User: The target is a histidine kinase from a Planctomycetota bacterium, possibly just one domain of it, and the site is a patch of helical surface. The binder is a nanobody. Both chains are numbered sequentially from their first residue.
Target sequence: MKRQTDAHLEALKQELRVTINELNLLHHPVYPGDPKRIREMELMVAELRQAIGERRALLNAPAPSTPHPG
Starting nanobody: QVQLQESGGGLVQAGGSLTLSCAVSGLTSSIGSIGWFRQAPGKEREFVAAIYWDRPSTYYTDSVKGRFTISRDNAKNTVFLQMNSLKPEDTAVYYCAASKSFTLQRIRRPSDIDYWGQGTQVTVSS
What does the site offer, and how does the starting design meet it?

Expert: The site mixes acid and grease. The target's Glu15, Glu22, Glu40, Glu47 and Glu54 carry negative charge, while Ala11, Leu12, Leu43, Met44, Leu48 and Ala51 are nonpolar. His8 sits at one end, and the positively charged Arg37 is nearby.

In the modelled starting complex, most contacts come from the binder's CDR3. Ser101 hydrogen-bonds to Glu15. Phe102 packs against His8, Ala11 and Leu12, and its backbone bonds to Glu15. Thr103 rests on Met44, Glu47 and Leu48, Leu104 bonds to Glu47 through its backbone, and Gln105 covers Leu43 and Met44. Arg106 forms a salt bridge with Glu22 and lies along Met44, while Arg109 pairs with Glu40; both arginines are also near Arg37. From CDR2, Tyr52 bonds to Glu47 and Asp54 to His8.

All of this is computed, not measured: a structure prediction model supplies the poses, and its scoring of the interface decides each verdict on binding.

User: Trial 1 is T103D. Does it give the target a stronger partner than the incumbent, which for now is the starting design?

Expert: No, a weaker one is predicted, and the incumbent stays. Thr103 sits against the target's Met44, Glu47 and Leu48. With Asp103 the model can't settle on a pose, so no new contacts can be read. A likely reason is charge: Asp brings a negative group towards Glu47, which is also negative.

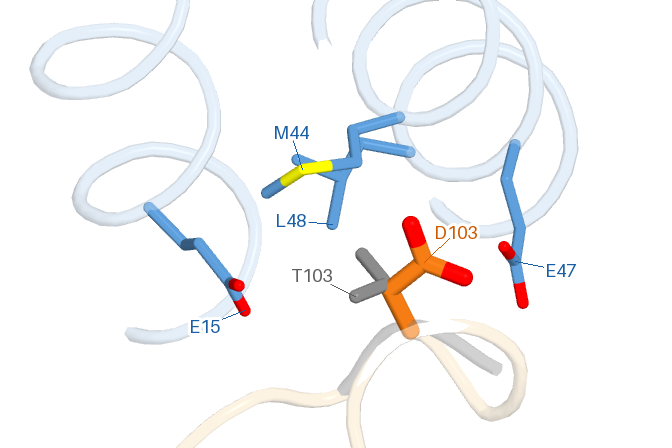
T103D laid onto the earlier design's pose, with the old side chain gray, the new one orange, and the target's Glu15, Met44, Glu47 and Leu48 blue. In every panel, a dashed line is a polar contact in that particular model; a bond that most other predictions lack is treated as absent in the text.

User: Trial 2, R106Y: keep or toss, binding-wise?

Expert: Toss; binding is predicted to worsen, so the incumbent is unchanged. Arg106 pairs with the target's Glu22 and lies along Met44. Tyr106 is bulky too but has no positive charge to offer Glu22, which may be the problem. The variant's pose is too uncertain to show what replaces those contacts.

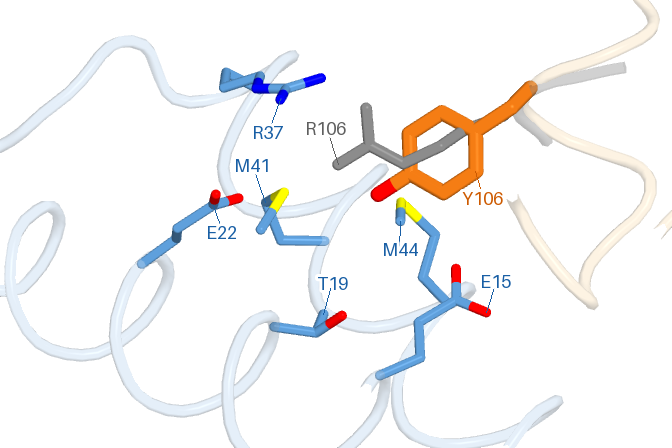
R106Y laid onto the earlier design's pose, beside the target's Glu15, Thr19, Glu22, Arg37, Met41 and Met44.

User: Trial 3 is S101R/R106L. Does this pair weaken the interaction between binder and target?

Expert: Yes, the modelled interaction weakens, and the incumbent holds. Ser101 bonds to the target's Glu15, and Arg106 supplies the salt bridge to Glu22. The pair puts a much larger side chain at 101 and an uncharged one at 106, and the model finds no pose it trusts. Either change could be to blame; the trial can't separate them.

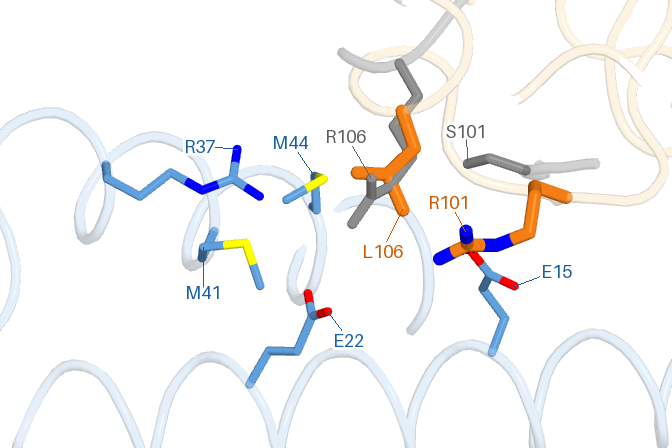
S101R/R106L, with the target's Glu15, Glu22, Arg37, Met41 and Met44.

User: Trial 4, R106G. Does this variant lose or gain affinity relative to the incumbent?

Expert: It gains affinity, by prediction, and becomes the new incumbent. That is surprising on contacts alone: Gly106 gives up the salt bridge to the target's Glu22 and only grazes Met44. Elsewhere, the binder's Arg55 in CDR2 picks up a salt bridge with Glu54. Perhaps losing the bulk at 106 lets the rest of the binder sit better, but the contacts don't prove it. They do suggest that the Glu22 bridge isn't indispensable in this background.

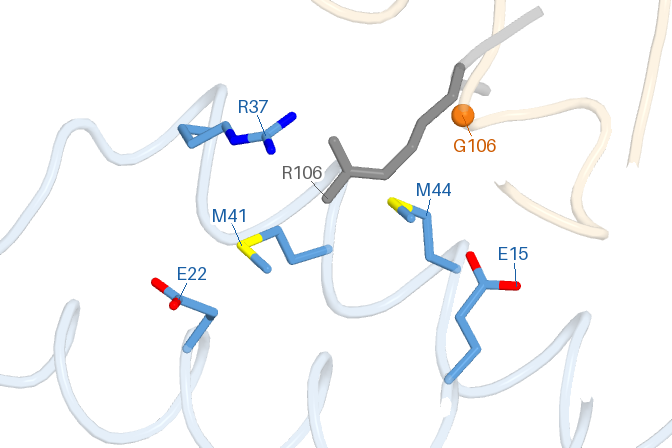
R106G, with the target's Glu15, Glu22, Arg37, Met41 and Met44.

User: Trial 5 makes four edits to that incumbent: Y52N/P56D/T103S/G106R. Would they strengthen how the binder grips the target?

Expert: Yes, a stronger grip is predicted, and the four edits are carried forward together. Tyr52 loses its bond to the target's Glu47, and Asn52 makes no lasting contact; neither Pro56 nor Asp56 makes one. Thr103 rests on Met44, Glu47 and Leu48, whereas Ser103 hydrogen-bonds to Glu47. Arg106 is back, now with salt bridges to both Glu15 and Glu22, a bond to Thr19 and packing on Met44. A positive side chain between two acids is a plausible source of the gain, but the trial can't assign credit to any one edit.

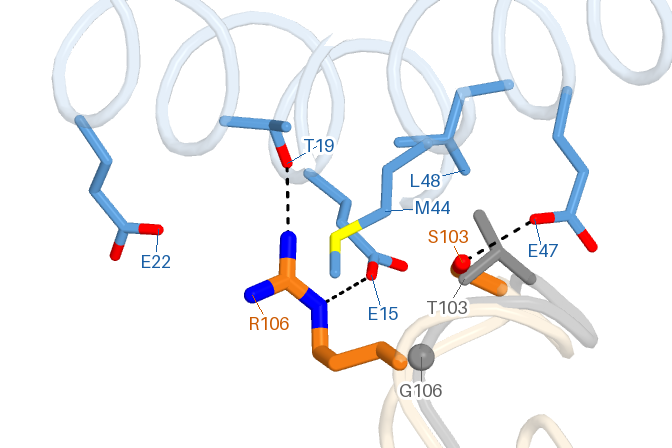
T103S and G106R from trial 5, with the target's Glu15, Thr19, Glu22, Met44, Glu47 and Leu48.

User: Trial 6 is F102L. Is it a stronger partner for the target than the incumbent?

Expert: No, a far weaker one is predicted, so Phe102 stays. Its ring packs against the target's His8, Ala11 and Leu12, while its backbone bonds to Glu15. Leu is also nonpolar but smaller and not aromatic, so it probably fills this patch less well. The model loses confidence in the pose, leaving no contacts to compare.

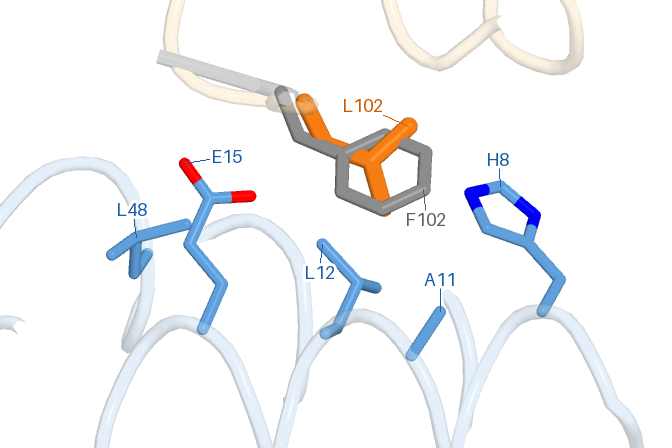
F102L, with the target's His8, Ala11, Leu12, Glu15 and Leu48.

User: Trial 7, L104I: keep or toss?

Expert: Either; predicted binding is about the same, and the incumbent keeps Leu104. Before and after, the residue's contact is a backbone hydrogen bond to the target's Glu47. Leu and Ile are similar in size and equally nonpolar, so a near tie makes sense.

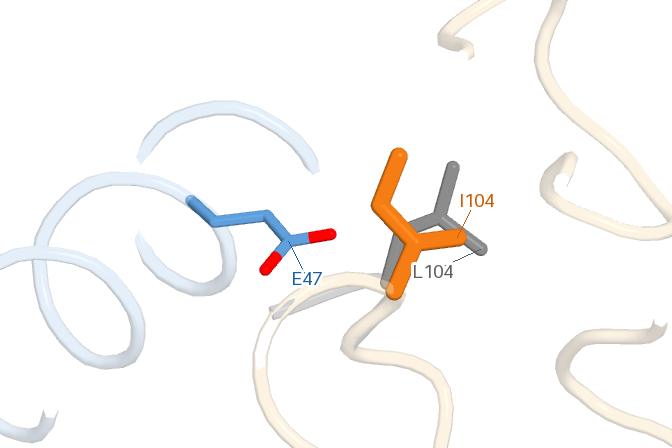
L104I, beside the target's Glu47.

User: Trial 8 combines F102W/S103T/L104G/R109K. Does it weaken the interaction?

Expert: Yes, by a large margin in the prediction, and the incumbent stays. Yet Trp102 keeps Phe102's contacts with the target's His8, Ala11, Leu12 and Glu15. Thr103 keeps the bond to Glu47 and adds packing on Met44 and Leu48. The losses are elsewhere: Gly104 drops the backbone bond to Glu47, and Arg55 loses its salt bridge with Glu54. Tyr59 gains a bond to Glu47. Arg109 was only near the like-charged Arg37, and Lys109 makes no lasting contact. The lost contacts may matter, but no single edit can be blamed.

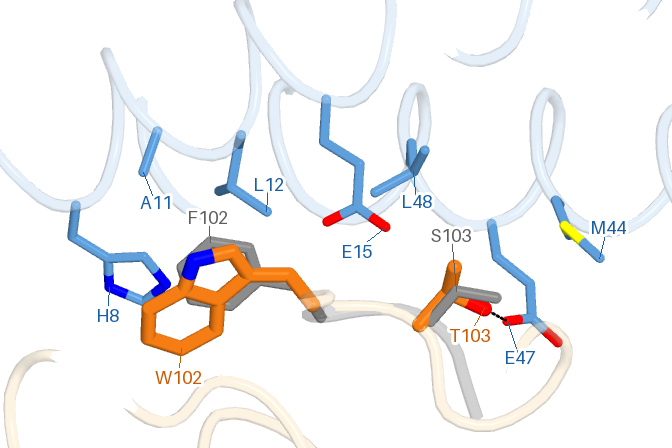
F102W and S103T from trial 8, with the target's His8, Ala11, Leu12, Glu15, Met44, Glu47 and Leu48.

User: Trial 9 is R55N/F102L. Does the variant lose or gain affinity?

Expert: It loses a great deal of affinity, according to the model, and the incumbent remains. Arg55 packs on the target's Ala51 and pairs with Glu54; Asn55 has no charge for that salt bridge. Leu102 again replaces the ring facing His8, Ala11 and Leu12. Since F102L alone is also predicted to be far worse, this trial says little about position 55. No reliable pose emerges.

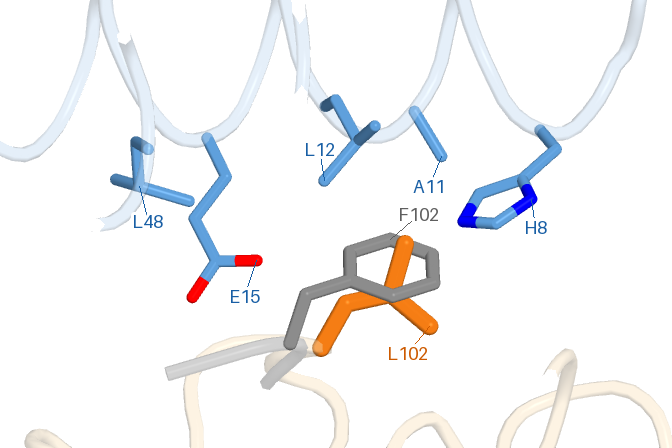
F102L from trial 9, with the target's His8, Ala11, Leu12, Glu15 and Leu48.

User: Trial 10, L104H. Would it strengthen the grip?

Expert: No, the predicted grip is far weaker, and Leu104 stays. His104 keeps the backbone bond to the target's Glu47 and even adds a side-chain bond to it. But the neighbours shift: Arg55 swaps its salt bridge from Glu54 to Glu47, Ser103 now packs on Met44, and Arg106 loses both Glu15 and Thr19. The extra bond probably doesn't repay that disruption.

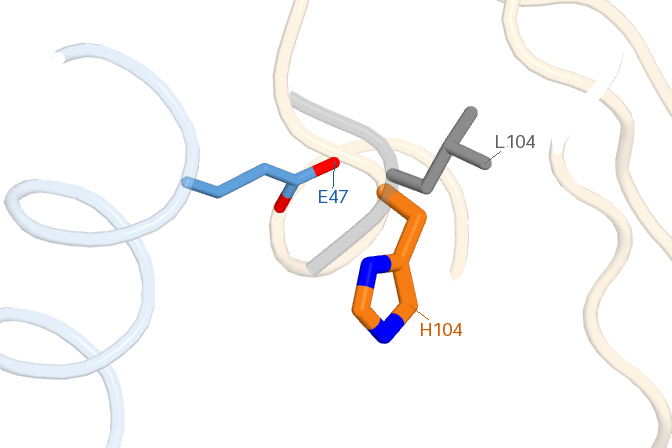
L104H, beside the target's Glu47.

User: Trial 11 is F102Y/S103T. Is this a stronger partner than the incumbent?

Expert: No, a much weaker one is predicted, and nothing is carried forward. Tyr102 keeps an aromatic ring but adds a polar hydroxyl where Phe102 meets the target's Ala11 and Leu12, which may suit that patch badly. Thr103 replaces the Ser that bonds to Glu47. The pose is unreliable, and the two effects can't be separated.

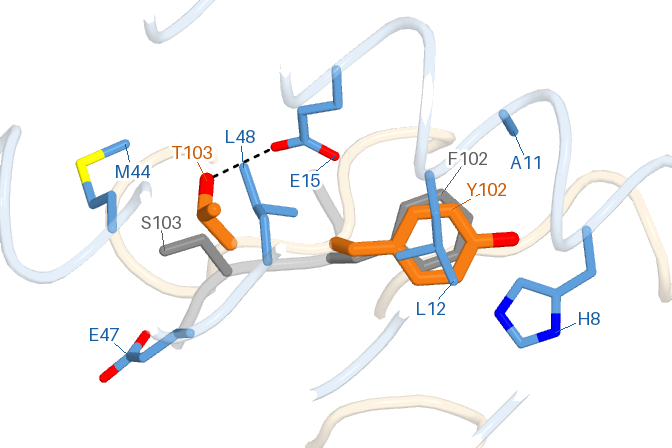
F102Y/S103T, with the target's His8, Ala11, Leu12, Glu15, Met44, Glu47 and Leu48.

User: Trial 12, F102G: keep or toss?

Expert: Toss; binding is predicted to be far worse, so the incumbent stands. This one is instructive because Gly102 keeps the backbone bond to the target's Glu15 and loses only the packing on His8, Ala11 and Leu12. The backbone bond evidently can't make up for the missing side chain in the model.

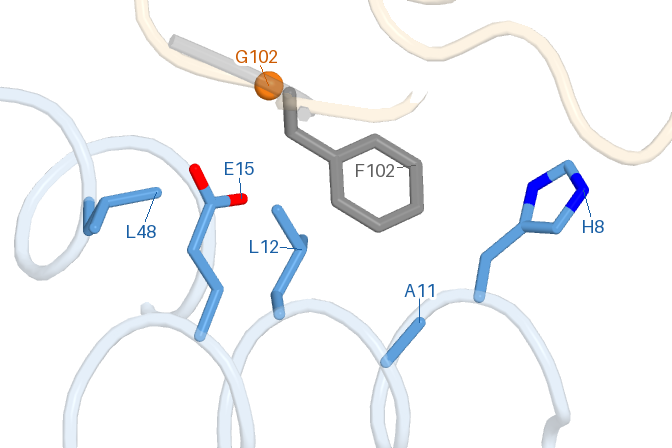
F102G, with the target's His8, Ala11, Leu12, Glu15 and Leu48.

User: Trial 13 is R55A/F102N/R106Y/R109G. Does it weaken the interaction?

Expert: Yes, the model predicts a much weaker interaction, and the incumbent is unchanged. The edits remove the charge that pairs with the target's Glu54, the ring over Ala11 and Leu12, and the charge that meets Glu15 and Glu22. Arg109, near Arg37, goes too. Losing so many contacts is a likely cause, though their shares are unknown and the pose can't be trusted.

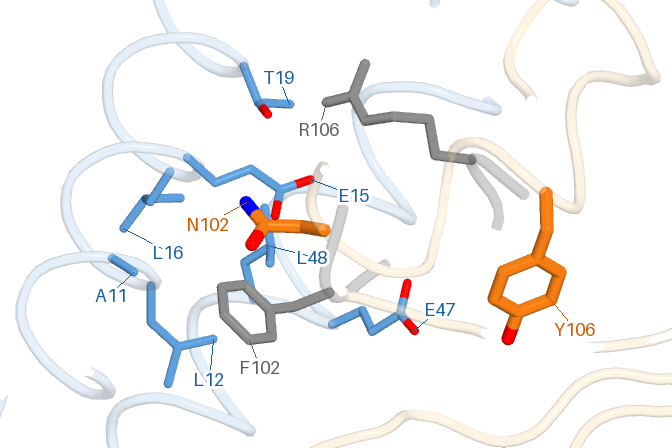
F102N and R106Y from trial 13 laid onto the earlier design's pose, with the target's Ala11, Leu12, Glu15, Leu16, Thr19, Glu47 and Leu48.

User: Trial 14 is F102L/L104H/R106F/R109L. Does it lose or gain affinity?

Expert: It is predicted to lose a great deal, and the incumbent holds. F102L and L104H are each far worse alone in the predictions, so their combination is reason enough for doubt. Phe106 also lacks the charge that pairs with the target's Glu15 and Glu22. The effect of R109L can't be isolated, and no dependable contacts emerge.

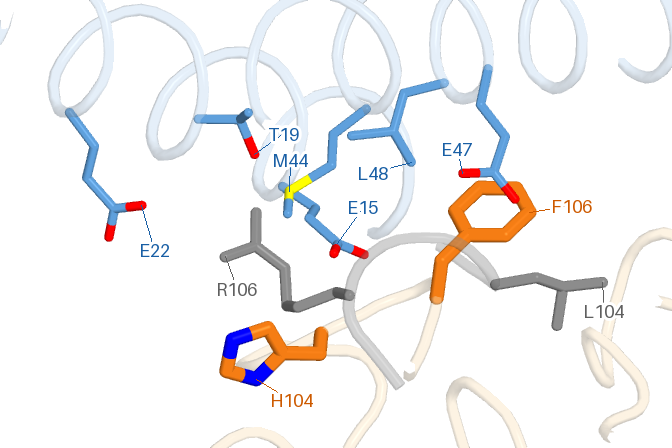
L104H and R106F from trial 14 laid onto the earlier design's pose, with the target's Glu15, Thr19, Glu22, Met44, Glu47 and Leu48.

User: Trial 15, Q105L. Would it strengthen the grip?

Expert: Yes, stronger binding is predicted, and Leu105 joins the incumbent. Gln105 packs on the target's Leu43 and Met44 and has a backbone bond to Glu47. Leu105 gives up that bond but keeps the packing. A nonpolar side chain probably suits these two nonpolar neighbours better than a polar one.

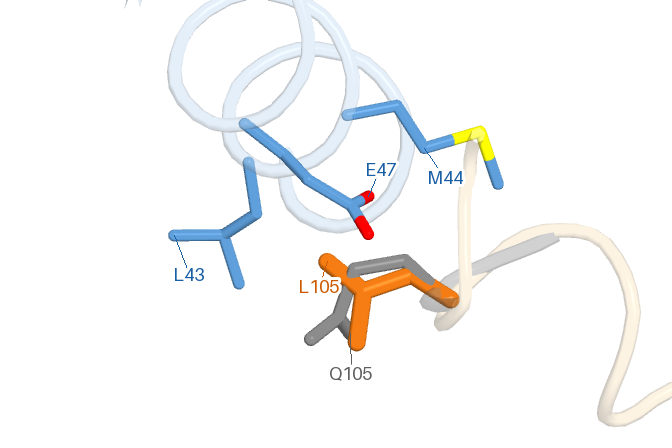
Q105L, with the target's Leu43, Met44 and Glu47.

User: Trial 16 is R109N/D112E. Does this pair make a stronger partner than the incumbent?

Expert: Yes, a stronger partner is predicted, and both edits are carried forward. Arg109 sits near the target's Arg37, like charge facing like, and Asn109 removes that positive charge without making a lasting contact of its own. Relief of repulsion is a plausible reason. Position 112 touches nothing steadily before or after, so the contacts don't show what D112E contributes.

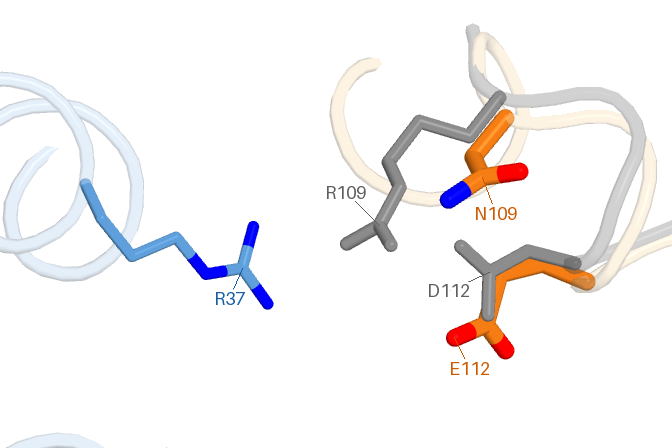
R109N/D112E, beside the target's Arg37.

User: Which design is the overall best, then?

Expert: The incumbent after trial 16, predicted to be far better than the start. It differs by Y52N, P56D, T103S, Q105L, R109N and D112E; Arg106 is back to its original identity.
Final nanobody: QVQLQESGGGLVQAGGSLTLSCAVSGLTSSIGSIGWFRQAPGKEREFVAAINWDRDSTYYTDSVKGRFTISRDNAKNTVFLQMNSLKPEDTAVYYCAASKSFSLLRIRNPSEIDYWGQGTQVTVSS

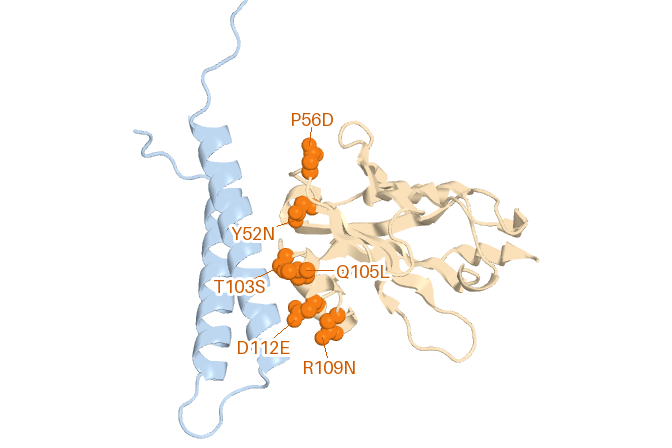
The whole final complex, with the target pale blue, the binder pale orange, and the side chains that differ from the start as orange spheres.

User: What does this target want from a binder?

Expert: Above all, the predictions favor Phe at 102, against the target's His8, Ala11 and Leu12. Leu and Gly each fail badly there alone; Trp, Tyr and Asn fail only in combinations, so their own effects are less certain.

At 105, a nonpolar Leu over Leu43 and Met44 is favored over Gln, and that edit was tested alone. At 104, Leu and Ile are interchangeable, but His is strongly disfavored despite its extra bond to Glu47. At 103, a small polar Ser can bond to Glu47, though it arrived with other edits; Asp, another acid near that glutamate, is best avoided.

Position 106 needs more caution. Arg can meet Glu15 and Glu22, yet Gly beat it in the starting background, and Arg returned only alongside other edits. Tyr did worse there alone, and Leu and Phe appeared only in losing combinations. Arg55, facing Glu54, and Ser101, facing Glu15, look worth keeping, but neither was varied alone. Near Arg37, the predictions lean away from positive charge at 109, with the doubt that R109N came with D112E.

In short, they favor an aromatic anchor, a nonpolar neighbour for Met44, and positive charge placed by the glutamates and not by Arg37. A new hydrogen bond is no guarantee of a better design if it disturbs the contacts around it.